The surface that the binder covered on toxin ParE1/3/4 from Falsiroseomonas joined an N-terminal strand to the faces of two helices. It offered exposed backbone and a hydrophobic patch bordered by charged side chains.

Target sequence: MLRLRFFPAAIADLVDTRAYVADHRPASAGPLVDRLIDRVRLLADHPDAGERLPRLGPGVRRLTEAPYVILYRTTAEEVQVLRILHGARRITRRALPPG

Starting nanobody: QVQLQESGGGLVQAGGSLRLSCATSTHLSNIFEAAWFRQAPGKEREFVAVLLLVFGSTDYANSVKNRFTISRDNAKNTVYLQMNSLKPEDTAVYYCAADTESTISKDPGEYDNWGQGTQVTVSS

Backbone model:
Amino acid sequence: MLRLRFFPAAIADLVDTRAYVADHRPASAGPLVDRLIDRVRLLADHPDAGERLPRLGPGVRRLTEAPYVILYRTTAEEVQVLRILHGARRITRRALPPG
Amino acid sequence: QVQLQESGGGLVQAGGSLRLSCATSTHLSNIFEAAWFRQAPGKEREFVAVLLLVFGSTDYANSVKNRFTISRDNAKNTVYLQMNSLKPEDTAVYYCAADTESTISKDPGEYDNWGQGTQVTVSS
């Protein structure tokens, strides 16, 4: 079981997503955040659940919780949640934290 | 280091309620994850409830779902566990734990900051 860490960009993504959804569909914001967090918790036991995205860096994978995509990276010690983005957004190396 | 102090434990009859408090030595904005664990005699410490403070997300062990509620009061730097419909199997020492790094876990081994515990005893 690996440690789950949120990188600053992923924290900001989820805070922004909660705020956006709350502004448009207030009753949906909490349940959405809970679903995304539950998907992230899965990765502690199943770090290989997501699709490999080697073009974005070593160990980088994505896991879908529609319409959102969780970008993460696995290391020997932890699963690093890099971004949580709406699935229509184009994902490039520039969108990921360096390291 | 975050210091945590639990209070509110005691003896209560089955079906009753208790509210536990966990006072923190820092503003709750400095805590990423706060959780309650419990330990009955001869058993390992088990997860009860978690609050991800920056997100407002909560989760619960199946055994306490819909009976227990984790919450917070930012002005008092305090995290709460409201325990309703208590059962004898809820009898345990209850511990507050906190993590200031941006990690999440339901594993007690992943928390570095712990209170001393408060005893909850539920009689039939």

All structures, and all verdicts on whether binding rose, fell or held, came from computation rather than measurement. Residues are numbered sequentially along each chain, without an antibody numbering scheme. Mutations always belong to the binder, and the partners they touched to the target. Each mutant was made from, and compared with, the best design so far, called the template.

F55W+S57E+S102G+T103R was examined first. In CDR2, F55 had lain against the target's F6, I11, L14, V15 and I37, and S57 had hydrogen-bonded to D34. In CDR3, S102 had paired with the backbone of F6, and T103 had rested along R3, L4 and R5. Predicted binding was greatly diminished, and no reliable complex emerged. Glutamate beside D34 and arginine between R3 and R5 may both have been repelled.

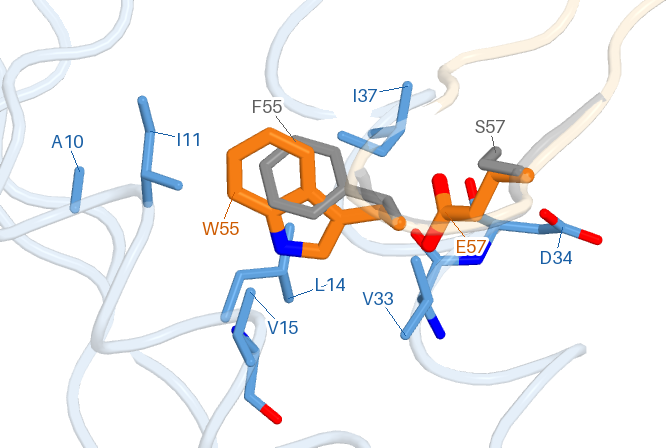
F55W and S57E laid onto the template's pose near target I11, L14, D34 and I37, with old side chains gray, new ones orange and target residues blue. Dashes in these pictures mark polar contacts in a single prediction; a bond that most other predictions lack is treated as absent in the text.

In V54I+E110T, the valine of CDR2 had grazed the target's I11 and V15, and the glutamate of CDR3 had formed a salt bridge with R3. The mutant looked like a worse binder than the template in the model. I54 remained peripheral, and T110 touched R3 without pairing charges. Binder F55 also slipped off F6 and I11, which may have contributed.

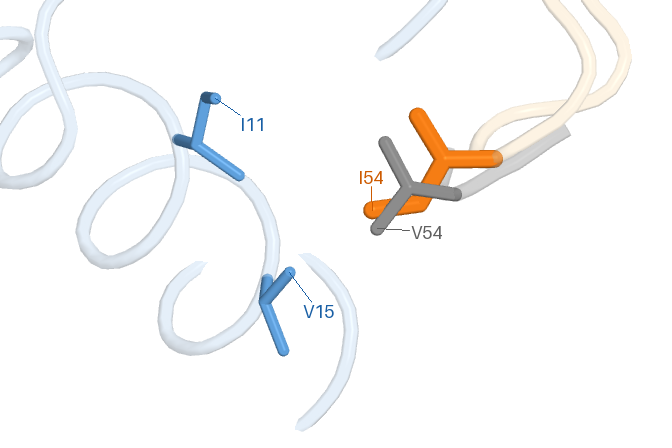
V54I beside target I11 and V15.

S102Y+K106R altered the serine paired with target F6 and a CDR3 lysine lying against the like-charged R41. It was predicted to be strongly unfavorable for binding. Y102 kept the backbone bond and reached P8 and I11, but R106 found no stable partner. Binder F55 left F6 and S57 lost D34, suggesting that the bulkier ring was accommodated at CDR2's expense.

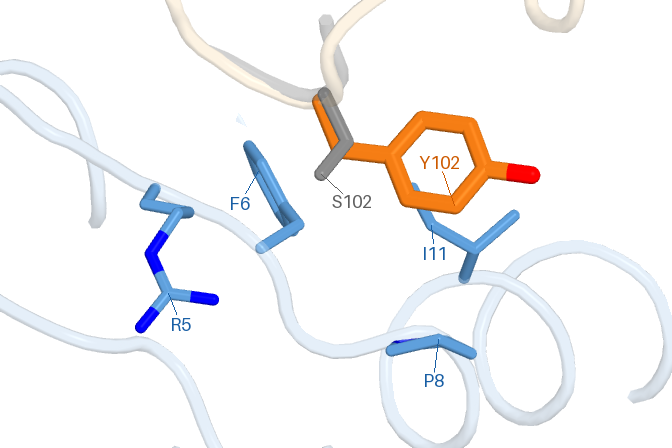
S102Y among target R5, F6, P8 and I11.

F32G+V54T+S102R+T103S changed the CDR1 ring that had covered target F6 and I11, the peripheral valine, and two residues along the target's strand. According to the prediction, it made the binder much worse at holding the target. No dependable pose remained, perhaps because hydrophobic cover was stripped away while arginine arrived near R5.

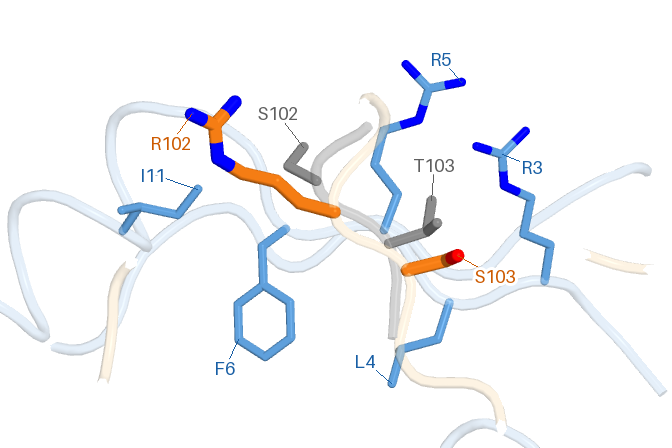
S102R and T103S along target R3, L4, R5 and F6.

S102P+E110H replaced the serine bonded to target F6 and the glutamate paired with R3. Predicted binding was enhanced, and this mutant became the template. P102 retained the backbone-to-backbone bond with F6, while H110 lay against R3 and made a hydrogen bond involving backbone. Proline may have stiffened the loop in a shape suited to the strand, although neither mutation was tested alone.

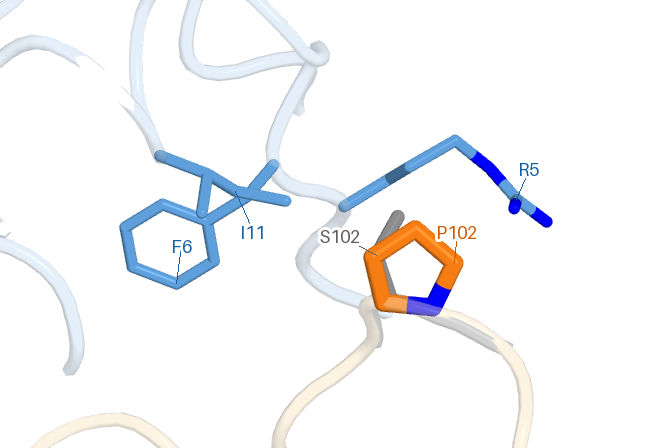
S102P beside target R5, F6 and I11.

In E33R+I104M, the binder's E33 had formed a salt bridge with target R41 in the new template, and I104 had bonded to the backbone of L4 while touching L4, F6 and R41. The mutant looked like a far worse binder in the calculation, which gave no trustworthy pose. Charge reversal probably turned attraction into repulsion, and methionine lacked the beta branching that favors strand geometry.

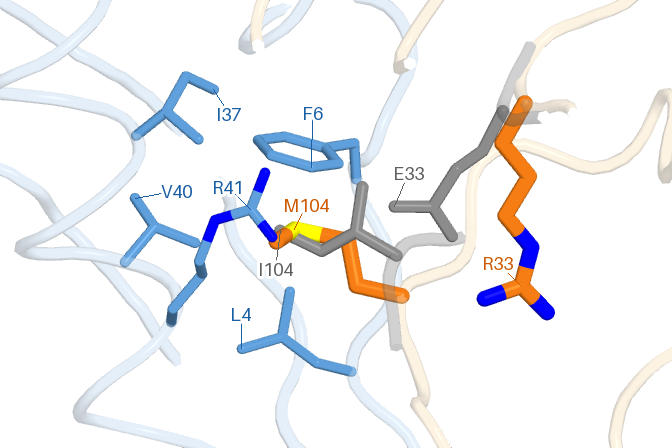
I104M and E33R near target L4, F6, I37 and R41.

D59T+S105R replaced a CDR2 aspartate close to the target's like-charged D38 and a CDR3 serine that had brushed R41. It was computed to be highly unfavorable. T59 only skimmed D38 and R41, R105 had no lasting contact, and binder F32 lost I11. Any relief of repulsion from D38 was possibly outweighed by making the binder more positive near R41.

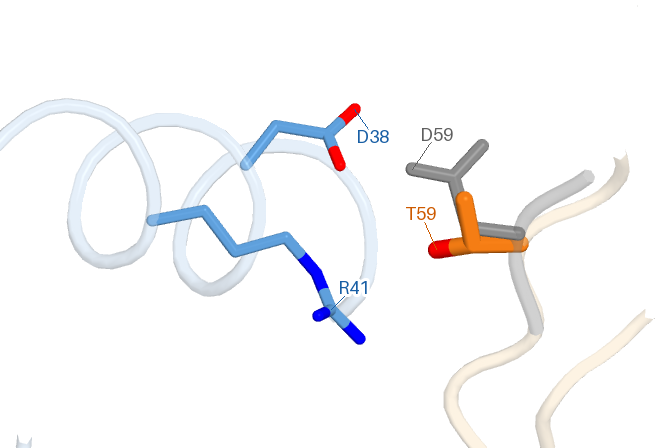
D59T opposite target D38 and R41.

F32G+V54L exchanged the ring covering target F6 and I11 and the valine at the edge of V15. The prediction made this binder much worse at holding the target. G32 made no stable contact. Although L54 and P102 moved against I11, P102 lost its backbone bond to F6. The missing ring had plausibly helped hold CDR3 in place.

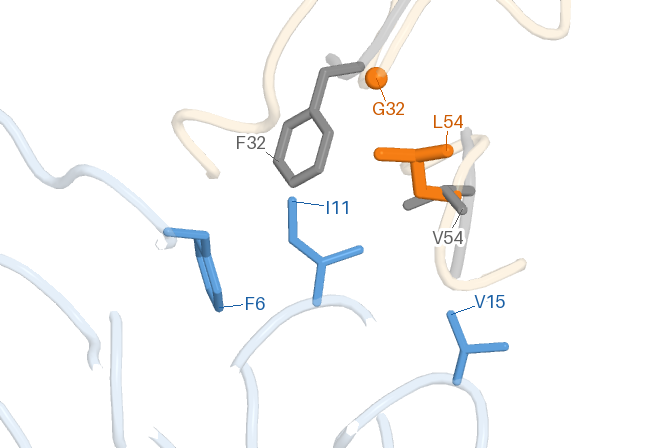
F32G and V54L near target F6, I11 and V15.

V54L+G56D+S57N+D99N was examined next. V54 had grazed target V15 and S57 had bonded to D34, whereas G56 and D99 had no regular partners. Modelled binding was enhanced, and all four mutations passed into the template. L54 bonded through its backbone to R18, D56 brushed D34, and N99 stayed clear of the target. N57 bonded to both D34 and R41 and touched I37, while binder D59 gained a salt bridge with R41. An amide, being both donor and acceptor, plausibly suited this mixed-charge surface, though its share was not isolated. Leucine's presence here also pointed to F32G as the liability in the preceding mutant.

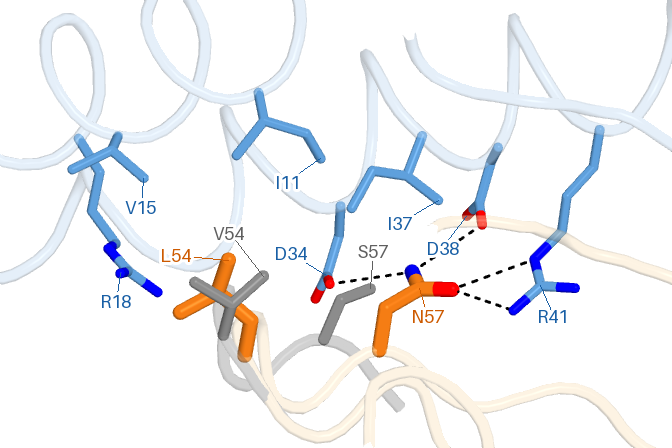
S57N and V54L near target R18, D34, I37 and R41.

F32L+V50I+F55I+D56G altered both aromatic contacts, with F55 by now spanning target I11, L14, V15, R18, V33 and I37. V50 had lightly touched R41, and D56 had brushed D34. The mutant looked like a far worse binder in the model. I55 retained only L14, L32 merely grazed I11, I50 stayed marginal and G56 lost contact. The smaller aliphatic side chains apparently could not cover what the rings had.

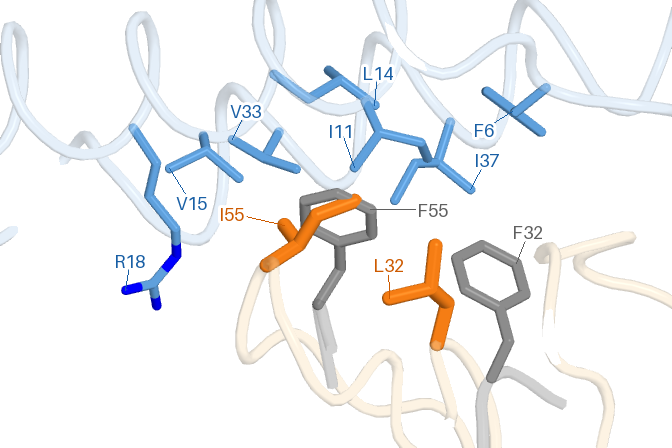
F55I and F32L facing target F6, I11, L14, V15 and I37.

F55L+D59E+T103N+I104D changed the ring between the target's helices, the aspartate paired with R41, the threonine against R3 and R5, and the isoleucine against L4 and F6. It was strongly unfavorable for predicted binding, leaving no credible pose. Burying a carboxylate against L4 and F6 would probably have been costly, especially with less hydrophobic surface at position 55.

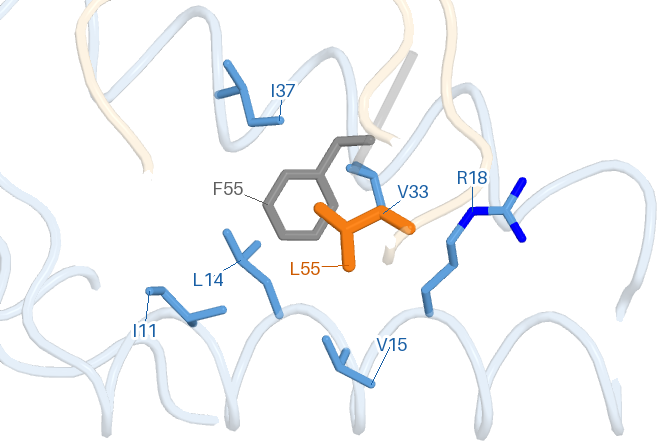
F55L among target I11, L14, V15, V33 and I37.

F32L+N57D replaced the ring on target F6 and I11 and the amide linking D34 with R41. According to the prediction, the binder became much worse at holding the target, and its placement was uncertain. Aspartate could not donate a hydrogen bond to D34 and may have repelled it, compounding the loss of the ring.

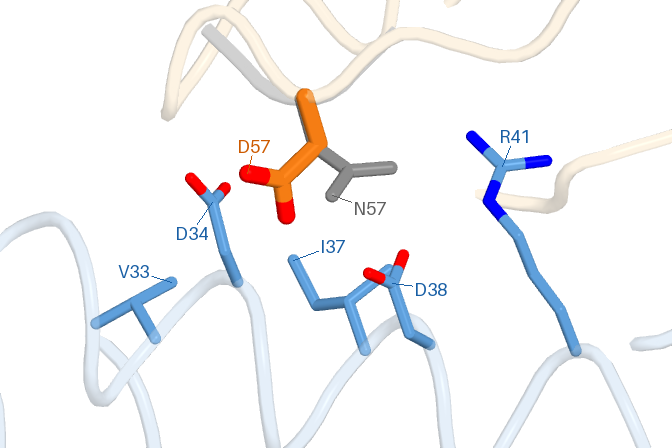
N57D laid onto the template's pose near target D34, I37, D38 and R41.

F32N+I104S concerned two residues that had both touched target F6, with F32 also reaching I11 and I104 reaching L4. Computed binding was sharply diminished, and no convincing complex formed. Small polar side chains presumably left this nonpolar patch poorly covered.

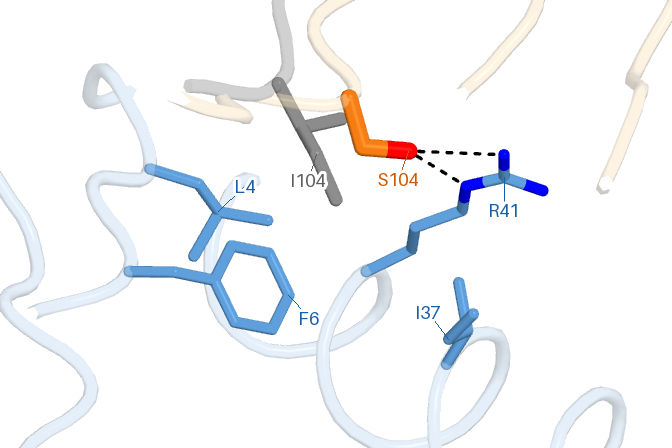
I104S near target L4, F6, I37 and R41.

In L52K+L54F+E101R+P102F, L52 had rested on target I37, L54 had bonded to R18, E101 had grazed R5, and P102 had engaged F6 and I11. The mutant looked like a far worse binder, with no reliable pose predicted. New positive charges near R5 and R41 and crowding by the rings were both possible causes.

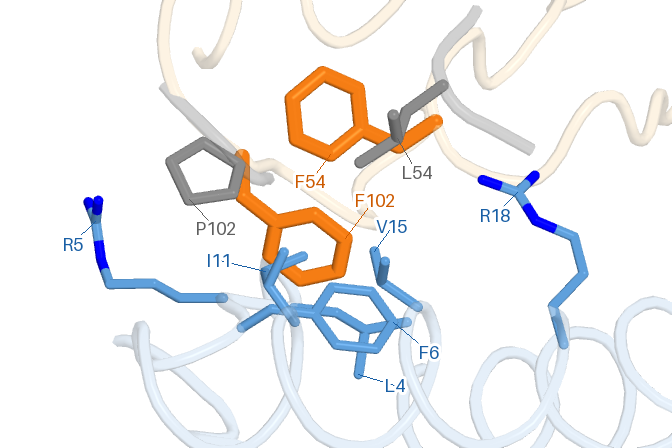
P102F and L54F laid onto the template's pose near target F6, I11, V15 and R18.

F32D+L52P+T103Y+S105N replaced the binder's contacts with F6 and I11, with I37, and with R3 and R5, along with a serine that had skimmed R3. It was predicted to be very unfavorable, and no pose could be trusted. Aspartate probably suited the nonpolar patch badly, and proline may have distorted CDR2.

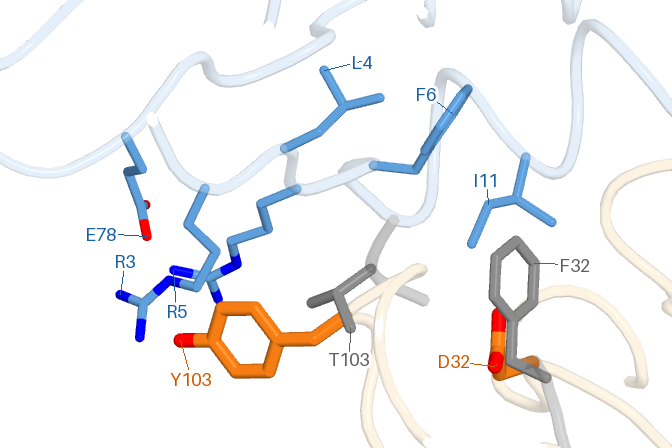
T103Y and F32D near target R3, R5, F6 and I11.

F32L+P102R+T103S+H110Q changed the two residues sharing target F6 and I11 and the two lying against R3. The calculation made the binder much worse at holding the target and yielded no dependable arrangement. Losing the ring and the rigid proline together may have loosened the fit along the strand.

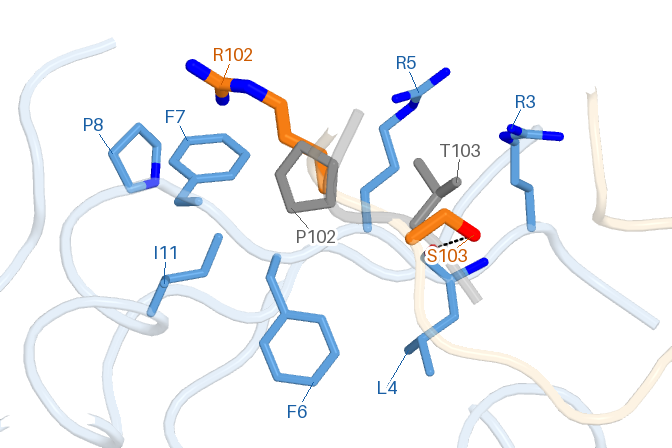
P102R and T103S along target R3, R5, F6 and P8.

V50N+L52I+L54T+I104V was examined in turn. V50 had brushed target R41, L52 had touched I37, L54 had bonded to R18, and I104 had engaged L4 and F6. Predicted binding was essentially unaffected, and the template was retained. N50 hydrogen-bonded to R41 and I52 shifted against it, while T54 lost contact. V104 gave up F6 but kept both its packing and its backbone bond with L4. Gains and losses seemed to balance, with valine preserving the branched, nonpolar character of position 104.

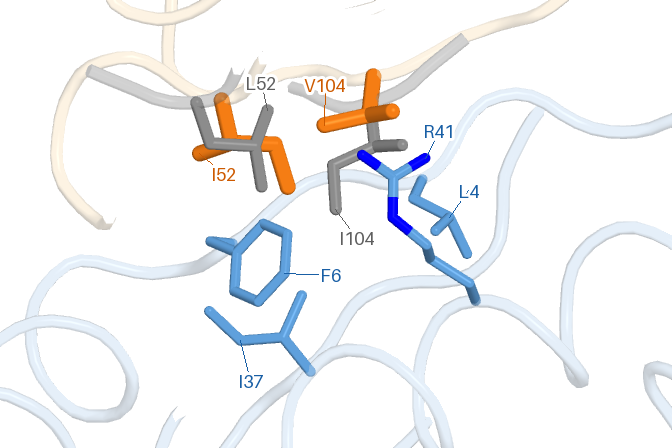
I104V and L52I near target L4, F6, I37 and R41.

L54E+F55K+P102Y+T103V altered the residue bonded to target R18, the ring between the helices, and the proline and threonine along the strand. The mutant looked like a far worse binder in the model, which found no secure pose. Lysine in the hydrophobic patch was a likely liability, though the other mutations may have contributed.

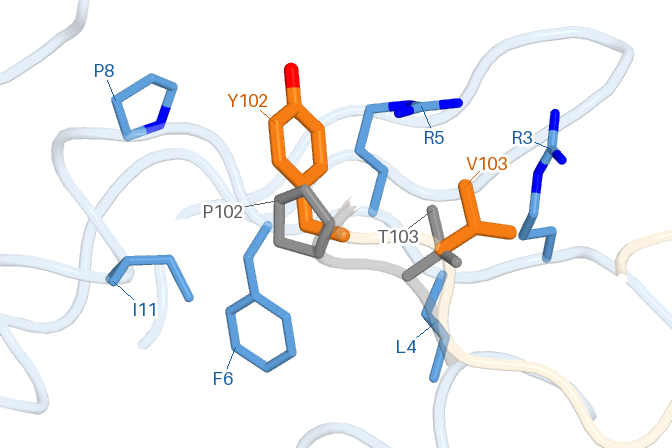
P102Y and T103V laid onto the template's pose along target R3, R5, F6 and P8.

The best design overall was therefore V54L+G56D+S57N+D99N+S102P+E110H, which had a confidently modelled interface and was predicted to bind better than the starting nanobody.

Final sequence: QVQLQESGGGLVQAGGSLRLSCATSTHLSNIFEAAWFRQAPGKEREFVAVLLLLFDNTDYANSVKNRFTISRDNAKNTVYLQMNSLKPEDTAVYYCAANTEPTISKDPGHYDNWGQGTQVTVSS

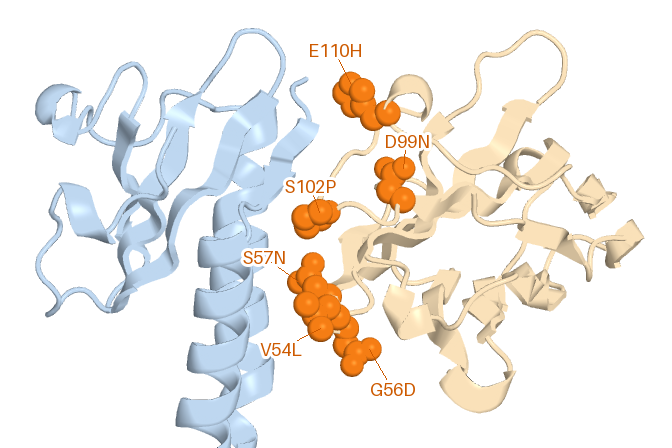
The final complex, with the target pale blue, the binder pale orange and side chains that differ from the start as orange spheres.

The predictions favored a binder that covered the target's hydrophobic patch while pairing with its strand. Phenylalanine at binder position 32 covered F6 and I11, and another at 55 spanned the helices, supported by an aliphatic residue at 52. Every mutant that replaced either ring fared far worse, although always with other mutations present. Along the strand, the favored residues were a compact one at 102, proline in the best design, threonine at 103, and isoleucine or valine at 104, with backbone bonds to target F6 and L4. Histidine at 110 served against R3 without a salt bridge.

At the charged border, the models preferred neutral asparagine at binder position 57 between target D34 and R41, and aspartate at 59 opposite R41. The changes they argued against were bulky side chains at 102, acids at 57, polar or charged replacements at 32, 55 and 104, and added positive charge facing the target's R3, R5 and R41.